# Side-chain replacements in an antibody against a Kaistella carnis thioredoxin-like protein

The binder, an antibody Fv, covers a tryptophan-bearing loop, nearby helical surfaces and adjoining loops on a thioredoxin-like fold domain-containing protein from Kaistella carnis. Every verdict on binding comes from a computed interface, and the structures too are modelled, not measured.

Target sequence: MSCKIILKNAAISALIFGSSWCSACPEELLQISGLYSKWKEQGVEVVFVSLDTDAEVFKNFVERFPFVSISDYKKWESSAVKNYHIFETPTIFFAG

Starting binder: VH: QVQLVESGGGVVQPGRSLRLSCASSGFTFDKGTIHWVRQPPGKGLEWVAFIHLIIDFSYYSDSVKGRFTISRDNSKNTVYLQMNSLRAEDTALYYCARASPSLETGSYLEYWGQGTLVTVSS VL: EIVLTQSPSSLSASVQDRVTITCRASQVVDSSLAWFQQKPGKAPKLLIYAASNLQSGVPSRFRGSGSGTDFTLTISSLQPEDFATYYCQQNFDGQQTFGGGTKVDIK

This is the structural model for those sequences.
């Protein structure tokens, strides 16, 4: 297997996978919220990728967190979940 | 040791309200979730709602959404279930249960109380 | 809503029998499935979490397996204290659901 890593710009993304019903997710998301301003100053973009399928529930859950939150409302069928092979929540990836 | 004790059950008429309490001890009341799960007499289990203990967020089954409200008082290590507009189909033994934080997906109900009976009848 | 269908709804077995109970989800739930045991007049007891992990204090004769939509609880050698009703529960979705239960009776 050959894997090529292409580094462009110094920007790094922190992708956080989780859900509103994940029992460990609120604590982790609060910890990242406390780091958010510092990470943003250092060029780290923070994105929460939610497994939530209910838009109203999703909006209510994420309104307390400072970072960008997204969901395509497809849970584990989402292309993000499939592309990153997510099996546990919360899960954090750092990607350049 | 973790303990959960439900109280507040009783017999009420349809359309009335009742508040259940889930008093807890033996764990830090700042992580994980508390769930309400009910069981109609002679029937299976039905999930009702949960609340996160570290943030102010609750989630409800479609069967009770808009009628039931879950809340907490951290100074008393207690979670409440306010049940409004009660119906005959709400008749059940109501359990509270705790899920500790887990790296696995979802919440796993490790600790249960013994339940408090709610009967909704004319 | 994710529907969990347990099979069989009831069964009779003898002490030391191998017992197999199935739970089928109407949608993929990956490994977000739990198994509970409930005896009359008692609260449910968690046996298996995340499809296959044995909960602390649960005897090793209990085994969970499966992923996706098809799950199995196996009791390798049934003991007298295992006569109970067993429920599966999915927590893959915010709207959590239980199976209808499987009653295991003495033959």
């Amino acid at each position: 297997m050959s894997c090529k890593i292409i580094l462009k710009n110094a920007a790094i993304s922190a992708l956080i996978f989780g859900s509103s019903w994940c029992s460990a997710c609120p604590e982790e998301l609060l910890q990242i919220s406390g780091l958010y301003s510092k990470w943003k100053e250092q060029g780290v973009e923070v994105v929460f990728v939610s497994l939530d399928t209910d838009a109203e529930v999703f909006k209510n859950f994420v309104e307390r967190f400072p970072f960008v939150s997204i969901s395509d409302y497809k849970k584990w069928e989402s292309s993000a979940v499939k592309n990153y092979h997510i099996f546990e929540t919360p899960t954090i990836f750092f990607a350049g | 040791q973790v303990q959960l004790v439900e109280s507040g059950g009783g017999v009420v008429q349809p359309g009335r309200s009742l508040r259940l309490s889930c008093a807890s001890s033996g764990f830090t009341f700042d992580k994980g979730t508390i769930h309400w799960v009910r069981q109609p007499p002679g029937k299976g289990l039905e999930w009702v709602a949960f609340i996160h203990l570290i943030i102010d967020f609750s989630y409800y089954s479609d069967s009770v959404k808009g009628r039931f409200t879950i809340s907490r008082d951290n100074s008393k290590n207690t979670v409440y279930l306010q049940m409004n507009s009660l119906r005959a189909e709400d008749t059940a033994l109501y359990y509270c249960a705790r899920a500790s934080p887990s790296l696995e997906t979802g919440s796993y109900l490790e600790y249960w109380g013994q339940g408090t009976l709610v009967t909704v009848s004319s | 809503e994710i529907v969990l269908t347990q099979s069989p709804s009831s069964l009779s077995a003898s002490v030391q029998d191998r017992v197999t109970i199935t739970c089928r989800a109407s949608q993929v739930v990956d490994s977000s499935l739990a198994w509970f045991q409930q005896k009359p007049g008692k609260a449910p007891k968690l046996l298996i979490y995340a499809a296959s992990n044995l909960q602390s204090g649960v005897p090793s004769r209990f085994r969970g397996s499966g992923s996706g939509t098809d799950f199995t609880l196996t009791i390798s050698s049934l003991q007298p204290e295992d006569f109970a009703t067993y429920y599966c529960q999915q927590n893959f979705d915010g709207q959590q659901t239980f199976g209808g239960g499987t009653k295991v009776d003495i033959k």

Binder residues are marked HC (heavy chain) or LC (light chain), and unmarked residues belong to the target. Numbering is sequential along each chain. Each candidate is compared with the parent, the best design so far.

## HC D56E and HC S102G

Would HC D56E with HC S102G make binding worse or better?

Prediction: Neither, so the parent stays. HC E56 keeps the backbone hydrogen bond to R64, which needs no particular side chain. In CDR-H3, HC G102 loses a backbone bond to S23, and HC L103 loses one to T89. Both appear dispensable here.

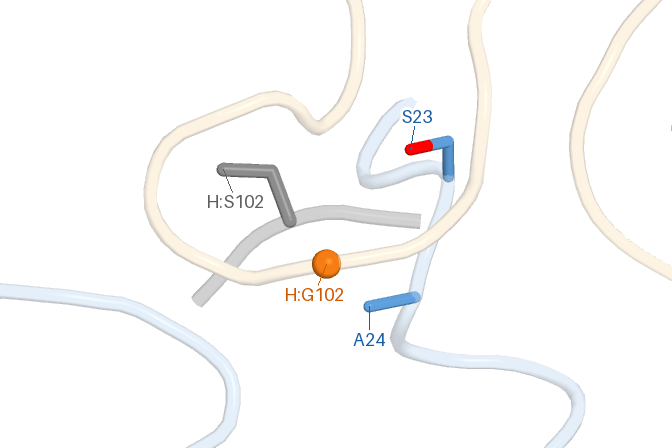
HC S102G beside S23 and A24, with the old side chain gray, the new one orange and target residues blue. Here and below, any dashes link polar atoms that lie close in one sampled model; only those that persist from model to model count as bonds in the text.

## HC I55G

In which direction does HC I55G shift affinity?

Prediction: Sharply downward, and the parent is kept. HC I55 in CDR-H2 nestles against P26, L30, F61 and R64, whereas the glycine candidate cannot be placed reliably. Removing the side chain probably empties a largely hydrophobic patch and loosens the loop.

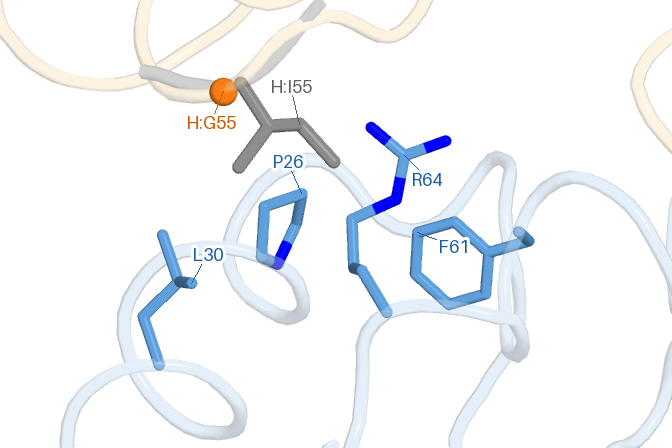
HC I55G with P26, L30, F61 and R64.

## HC A99D

Which way does affinity move with HC A99D?

Prediction: Strongly upward, making this the new parent. HC A99 in CDR-H3 only grazes S23, while aspartate hydrogen-bonds to it, plausibly because a carboxylate suits the serine hydroxyl. HC K65 also gains a salt bridge to D54. These seem to outweigh the loss of three contacts: HC K31's salt bridge to E27, HC S100's bond to S23 and HC P101's packing on A24.

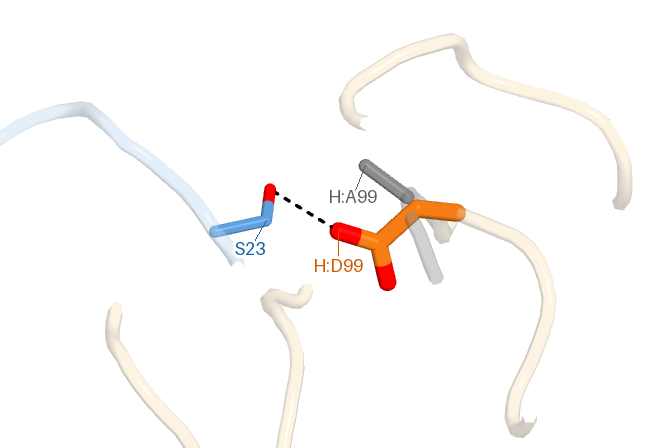
HC A99D with S23.

## LC D30R and LC F92N

Before ordering LC D30R with LC F92N, should we expect binding to suffer?

Prediction: No, the pair helps, and both replacements carry forward. In CDR-L1, LC D30 has no stable contact in this parent, but the longer arginine lies against W76 and hydrogen-bonds to the F87 backbone. In CDR-L3, LC N92 trades phenylalanine's packing on K75 and W76 for hydrogen bonds to both. Either change could drive the gain.

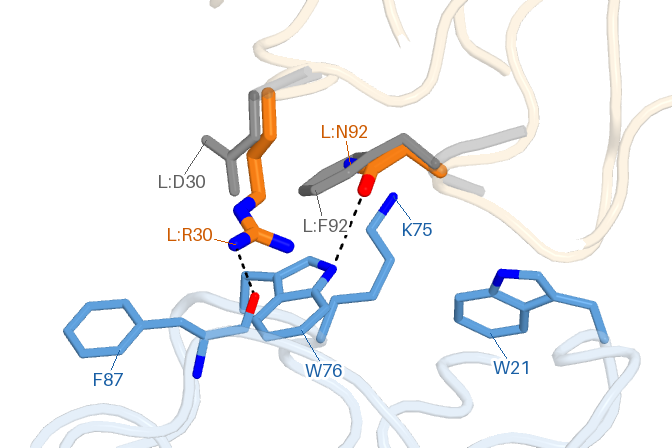
LC F92N and LC D30R with W21, K75, W76 and F87.

## HC F57V and LC D93V

Do HC F57V and LC D93V help or harm binding?

Prediction: They harm it severely, so the parent stands. No trustworthy binding arrangement emerges. In the parent, HC F57 spans S20, V57, N60 and F61, and LC D93 forms a salt bridge with K75. Valine offers neither the ring's breadth nor the acid's charge, so either loss could be responsible.

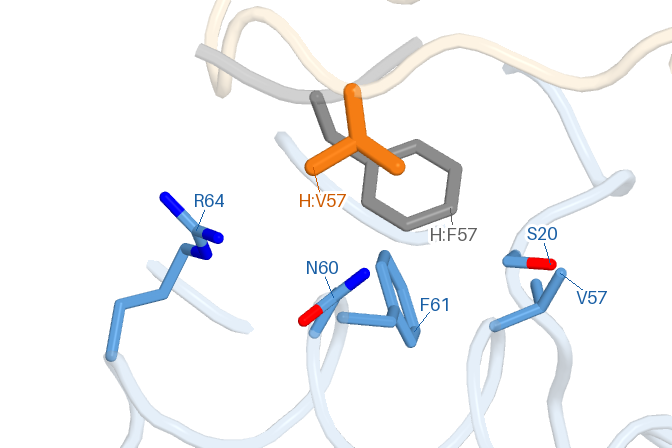
HC F57V with S20, V57, N60, F61 and R64.

## HC D56E and LC D93A

Does the binder bind better with HC D56E and LC D93A?

Prediction: No, far worse, and the pair is dropped. HC E56 still bonds to R64, but LC A93 cannot form the K75 salt bridge, and LC R30 loses its bond to F87. Since HC D56E is tolerated in an earlier pairing, the missing light-chain charge is the likelier cause.

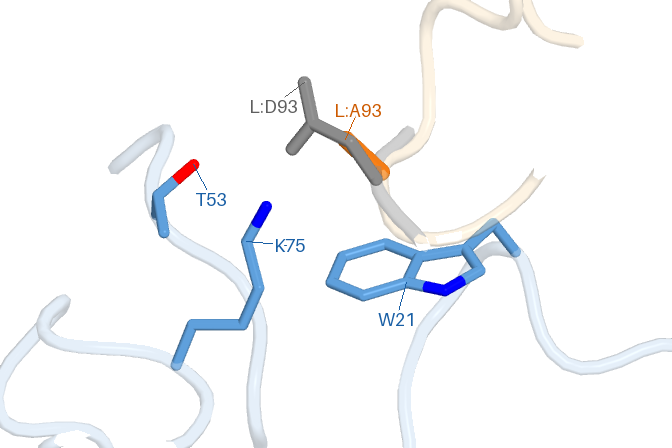
LC D93A with W21, T53 and K75.

## HC F57L and LC N92W

Would HC F57L with LC N92W weaken or strengthen binding?

Prediction: They weaken it greatly, leaving the parent in place. Of phenylalanine's partners, HC L57 retains only F61. LC W92 packs against K75 and W76 instead of hydrogen-bonding to them, and its backbone bonds to W21. The bonds from HC D56 to R64 and LC R30 to F87 disappear. Reduced coverage of the helix may matter, though neither replacement is tested alone.

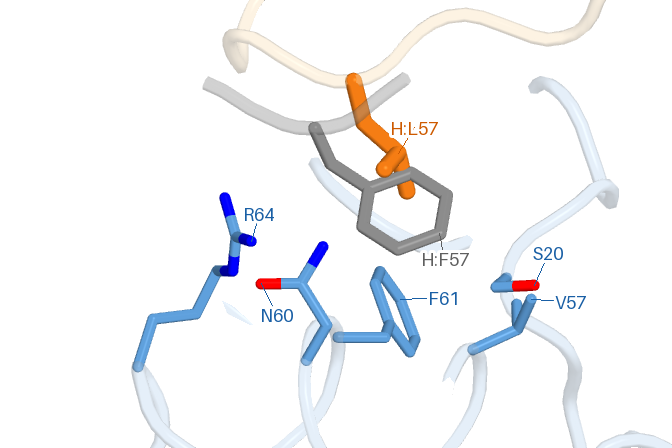
HC F57L with S20, V57, N60, F61 and R64.

## HC E104K and LC S32D

In which direction do HC E104K and LC S32D shift affinity?

Prediction: Upward, and this candidate becomes the parent. Neither original residue holds a steady contact, and HC K104 and LC D32 merely brush E88 and W76, respectively. LC N92 swaps its W76 bond for another to K75. Lysine may suit the acidic E88 better than glutamate does, but the contacts do not clearly explain the gain.

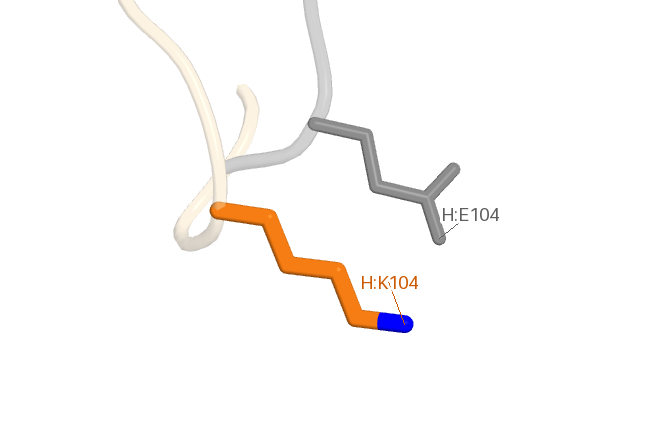
HC E104K, with the old binder laid onto the new pose and no target residue near enough to draw.

## HC T33D and HC Y59K

Which way does affinity move with HC T33D and HC Y59K?

Prediction: Steeply downward, so neither is kept. HC D33 in CDR-H1 still sits against S23, but HC K59 gives up tyrosine's contact with V57. Packing between HC I54 and E27 is lost, as are the links from LC N91 to W21 and LC D93 to K75. The new charges may unsettle both chains' fit.

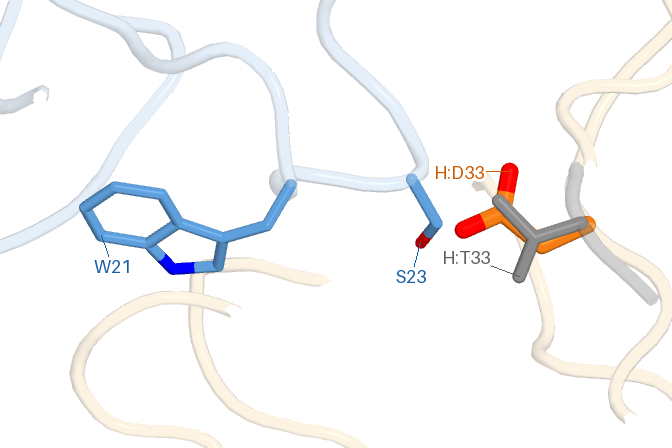
HC T33D with W21 and S23.

## LC R30S

Should anyone ordering LC R30S expect it to hurt binding?

Prediction: Yes, binding suffers, and arginine stays. Serine appears too short to reach W76 or the F87 backbone, and the LC D93 salt bridge to K75 also goes. This single replacement supports a real contribution from LC R30.

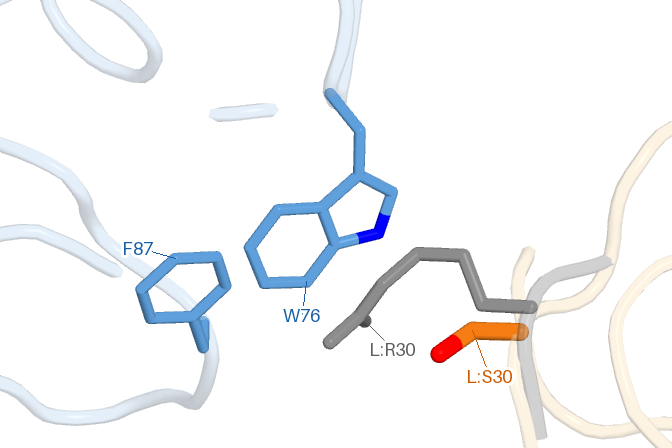
LC R30S with W76 and F87.

## HC D99Q and HC P101W

Do HC D99Q and HC P101W help or harm binding?

Prediction: They harm it badly, and the parent remains. HC Q99 keeps hydrogen bonding to S23, and HC W101 reaches A24, E27, E28 and Q31, where proline made only glancing contact. However, the binder shifts, separating HC T33 from S23, HC H52 from S20 and HC I54 from P26. The added bulk may displace contacts worth more than those it makes.

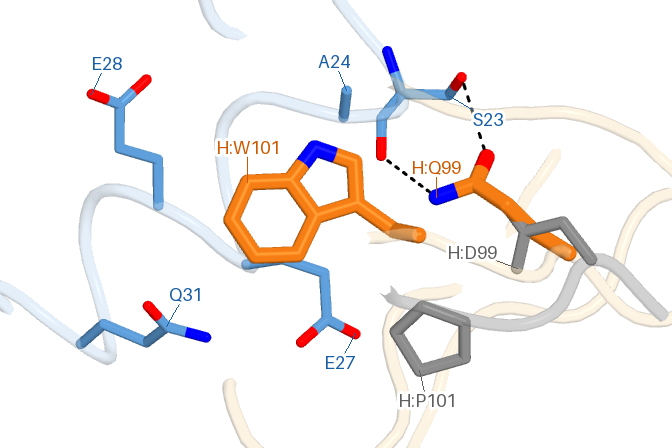
HC P101W and HC D99Q with S23, A24, E27, E28 and Q31, the old binder laid onto the new pose.

## LC N92W and LC G94M

Is binding better with LC N92W and LC G94M?

Prediction: No, much worse, so both are discarded. The model finds no dependable placement. In the parent, LC N92 hydrogen-bonds to K75 and LC G94 lies just beside W21. Two large side chains may crowd CDR-L3. Both candidates containing LC W92 fare poorly, though each carries a second replacement.

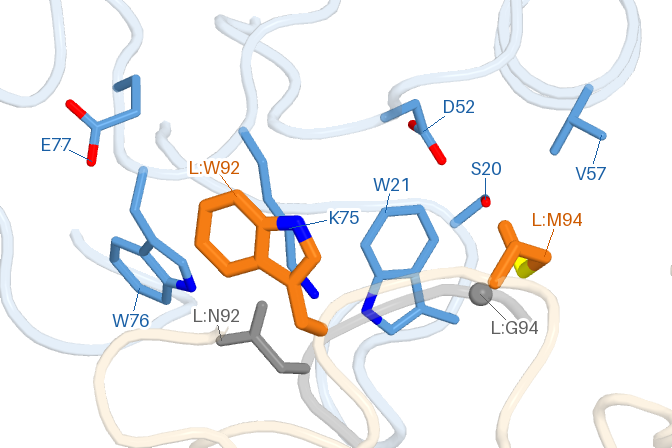
LC N92W and LC G94M with S20, W21, D52, V57, K75, W76 and E77.

## HC Y59H and HC S107R

Would HC Y59H with HC S107R make binding worse or better?

Prediction: Neither, and the parent is retained. HC H59 leaves V57 to hydrogen-bond with S20 and rest against S20 and W21. In CDR-H3, HC R107 exchanges serine's bonds to S23 for packing on A24. Gains and losses may cancel, or both positions may be permissive.

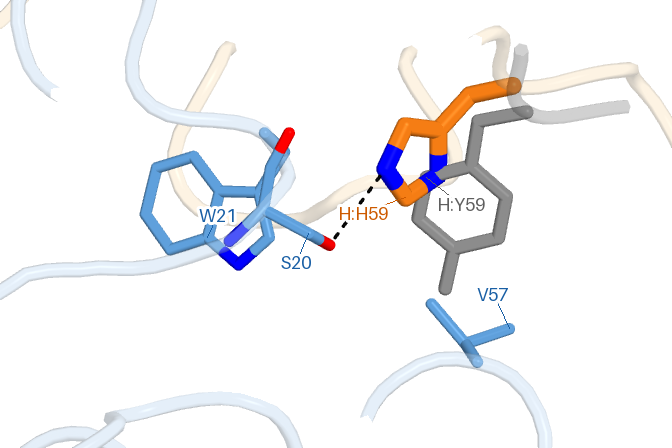
HC Y59H with S20, W21 and V57.

## HC H52K and HC S107K

In which direction do HC H52K and HC S107K shift affinity?

Prediction: Far downward, so the parent stays. The candidate has no credible docked position. The replacements remove HC H52, which bonds to the S20 backbone and packs against P26, and HC S107, which bonds to S23. Because arginine is tolerated at HC 107 in another pairing, suspicion falls mainly on losing the compact histidine ring.

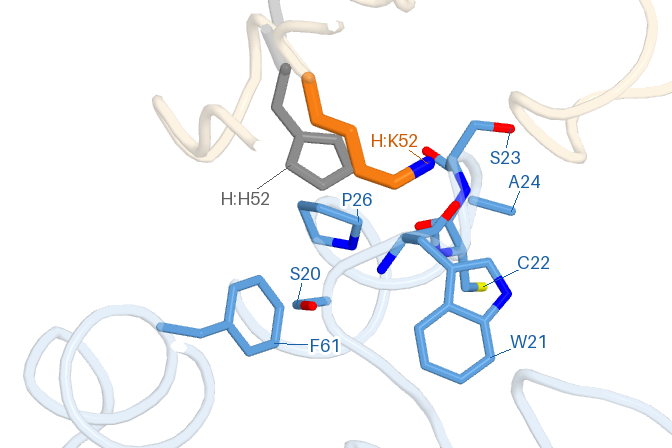
HC H52K with S20, W21, C22, S23, A24, P26 and F61, the variant laid onto the parent's pose.

## HC F50E

Which way does affinity move with HC F50E?

Prediction: Sharply downward, and phenylalanine is kept. HC F50 in CDR-H2 rests against W21, whereas glutamate finds no lasting partner. The bonds from LC N91 to W21 and LC R30 to F87 vanish too, and a new HC Y59 bond to S20 does not compensate. A charge is probably a poor substitute for an aromatic face beside this tryptophan.

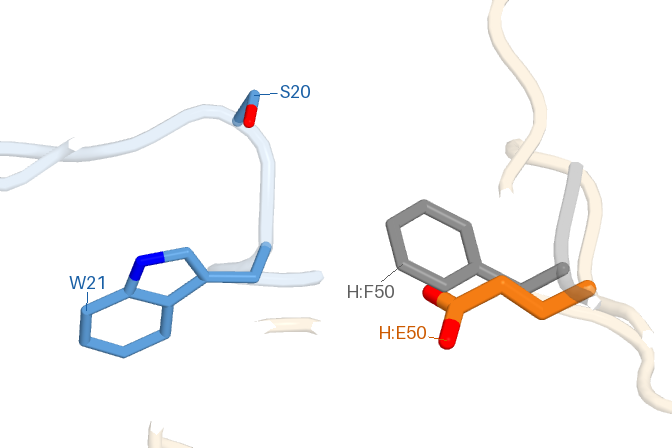
HC F50E with S20 and W21.

## HC Y59N and HC S107G

Before ordering HC Y59N with HC S107G, should we expect binding to suffer?

Prediction: No, the pair is essentially neutral, and the parent is unchanged. HC N59 preserves contact with V57, HC G107 loses the bonds to S23, and HC F57 gains packing against R64. Neither the tyrosine ring nor the serine hydroxyl seems essential.

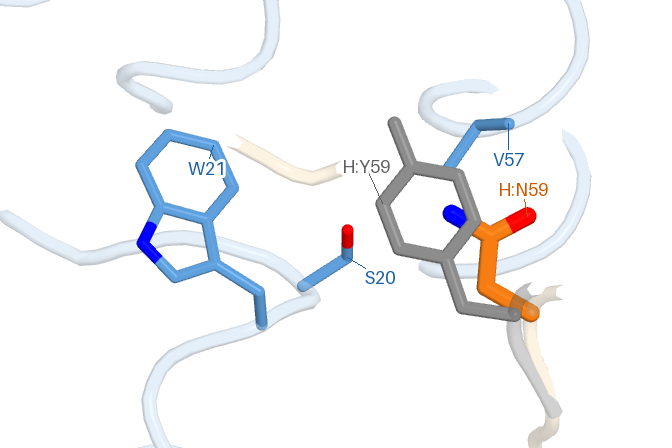
HC Y59N with S20, W21 and V57.

## What this target wants from a binder

The best design carries HC A99D, HC E104K, LC D30R, LC S32D and LC F92N. It is predicted to bind far better than the starting antibody, with a confidently modelled interface.

Final binder: VH: QVQLVESGGGVVQPGRSLRLSCASSGFTFDKGTIHWVRQPPGKGLEWVAFIHLIIDFSYYSDSVKGRFTISRDNSKNTVYLQMNSLRAEDTALYYCARDSPSLKTGSYLEYWGQGTLVTVSS VL: EIVLTQSPSSLSASVQDRVTITCRASQVVRSDLAWFQQKPGKAPKLLIYAASNLQSGVPSRFRGSGSGTDFTLTISSLQPEDFATYYCQQNNDGQQTFGGGTKVDIK

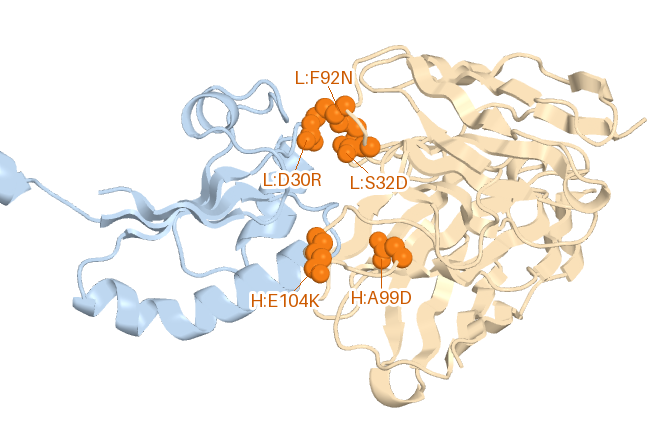
The final complex, with the target pale blue, the binder pale orange and side chains that differ from the start as orange spheres.

The predictions favor a hydrophobic CDR-H2, with aromatic HC F50 against W21 and bulky, nonpolar HC I55 against P26, L30 and F61. Evidence from paired replacements also supports keeping the rings of HC H52 near S20 and P26, and HC F57 across V57, N60 and F61.

Elsewhere they favor well-placed polar groups: aspartate at HC 99 for S23, a long arginine at LC 30 for W76 and the F87 backbone and, less certainly, LC N92 and acidic LC D93 for K75. HC K104 and LC D32 are favored as a pair. HC 56, 59, 102 and 107 tolerate some variation.

The predictions argue against stripping the side chain from HC 55, placing an acid at HC 50 or shortening LC R30 to serine. More tentatively, they discourage shrinking HC F57, neutralizing LC D93, pairing new charges at HC 33 and 59, and adding bulk at HC 101 or at LC 92 and 94.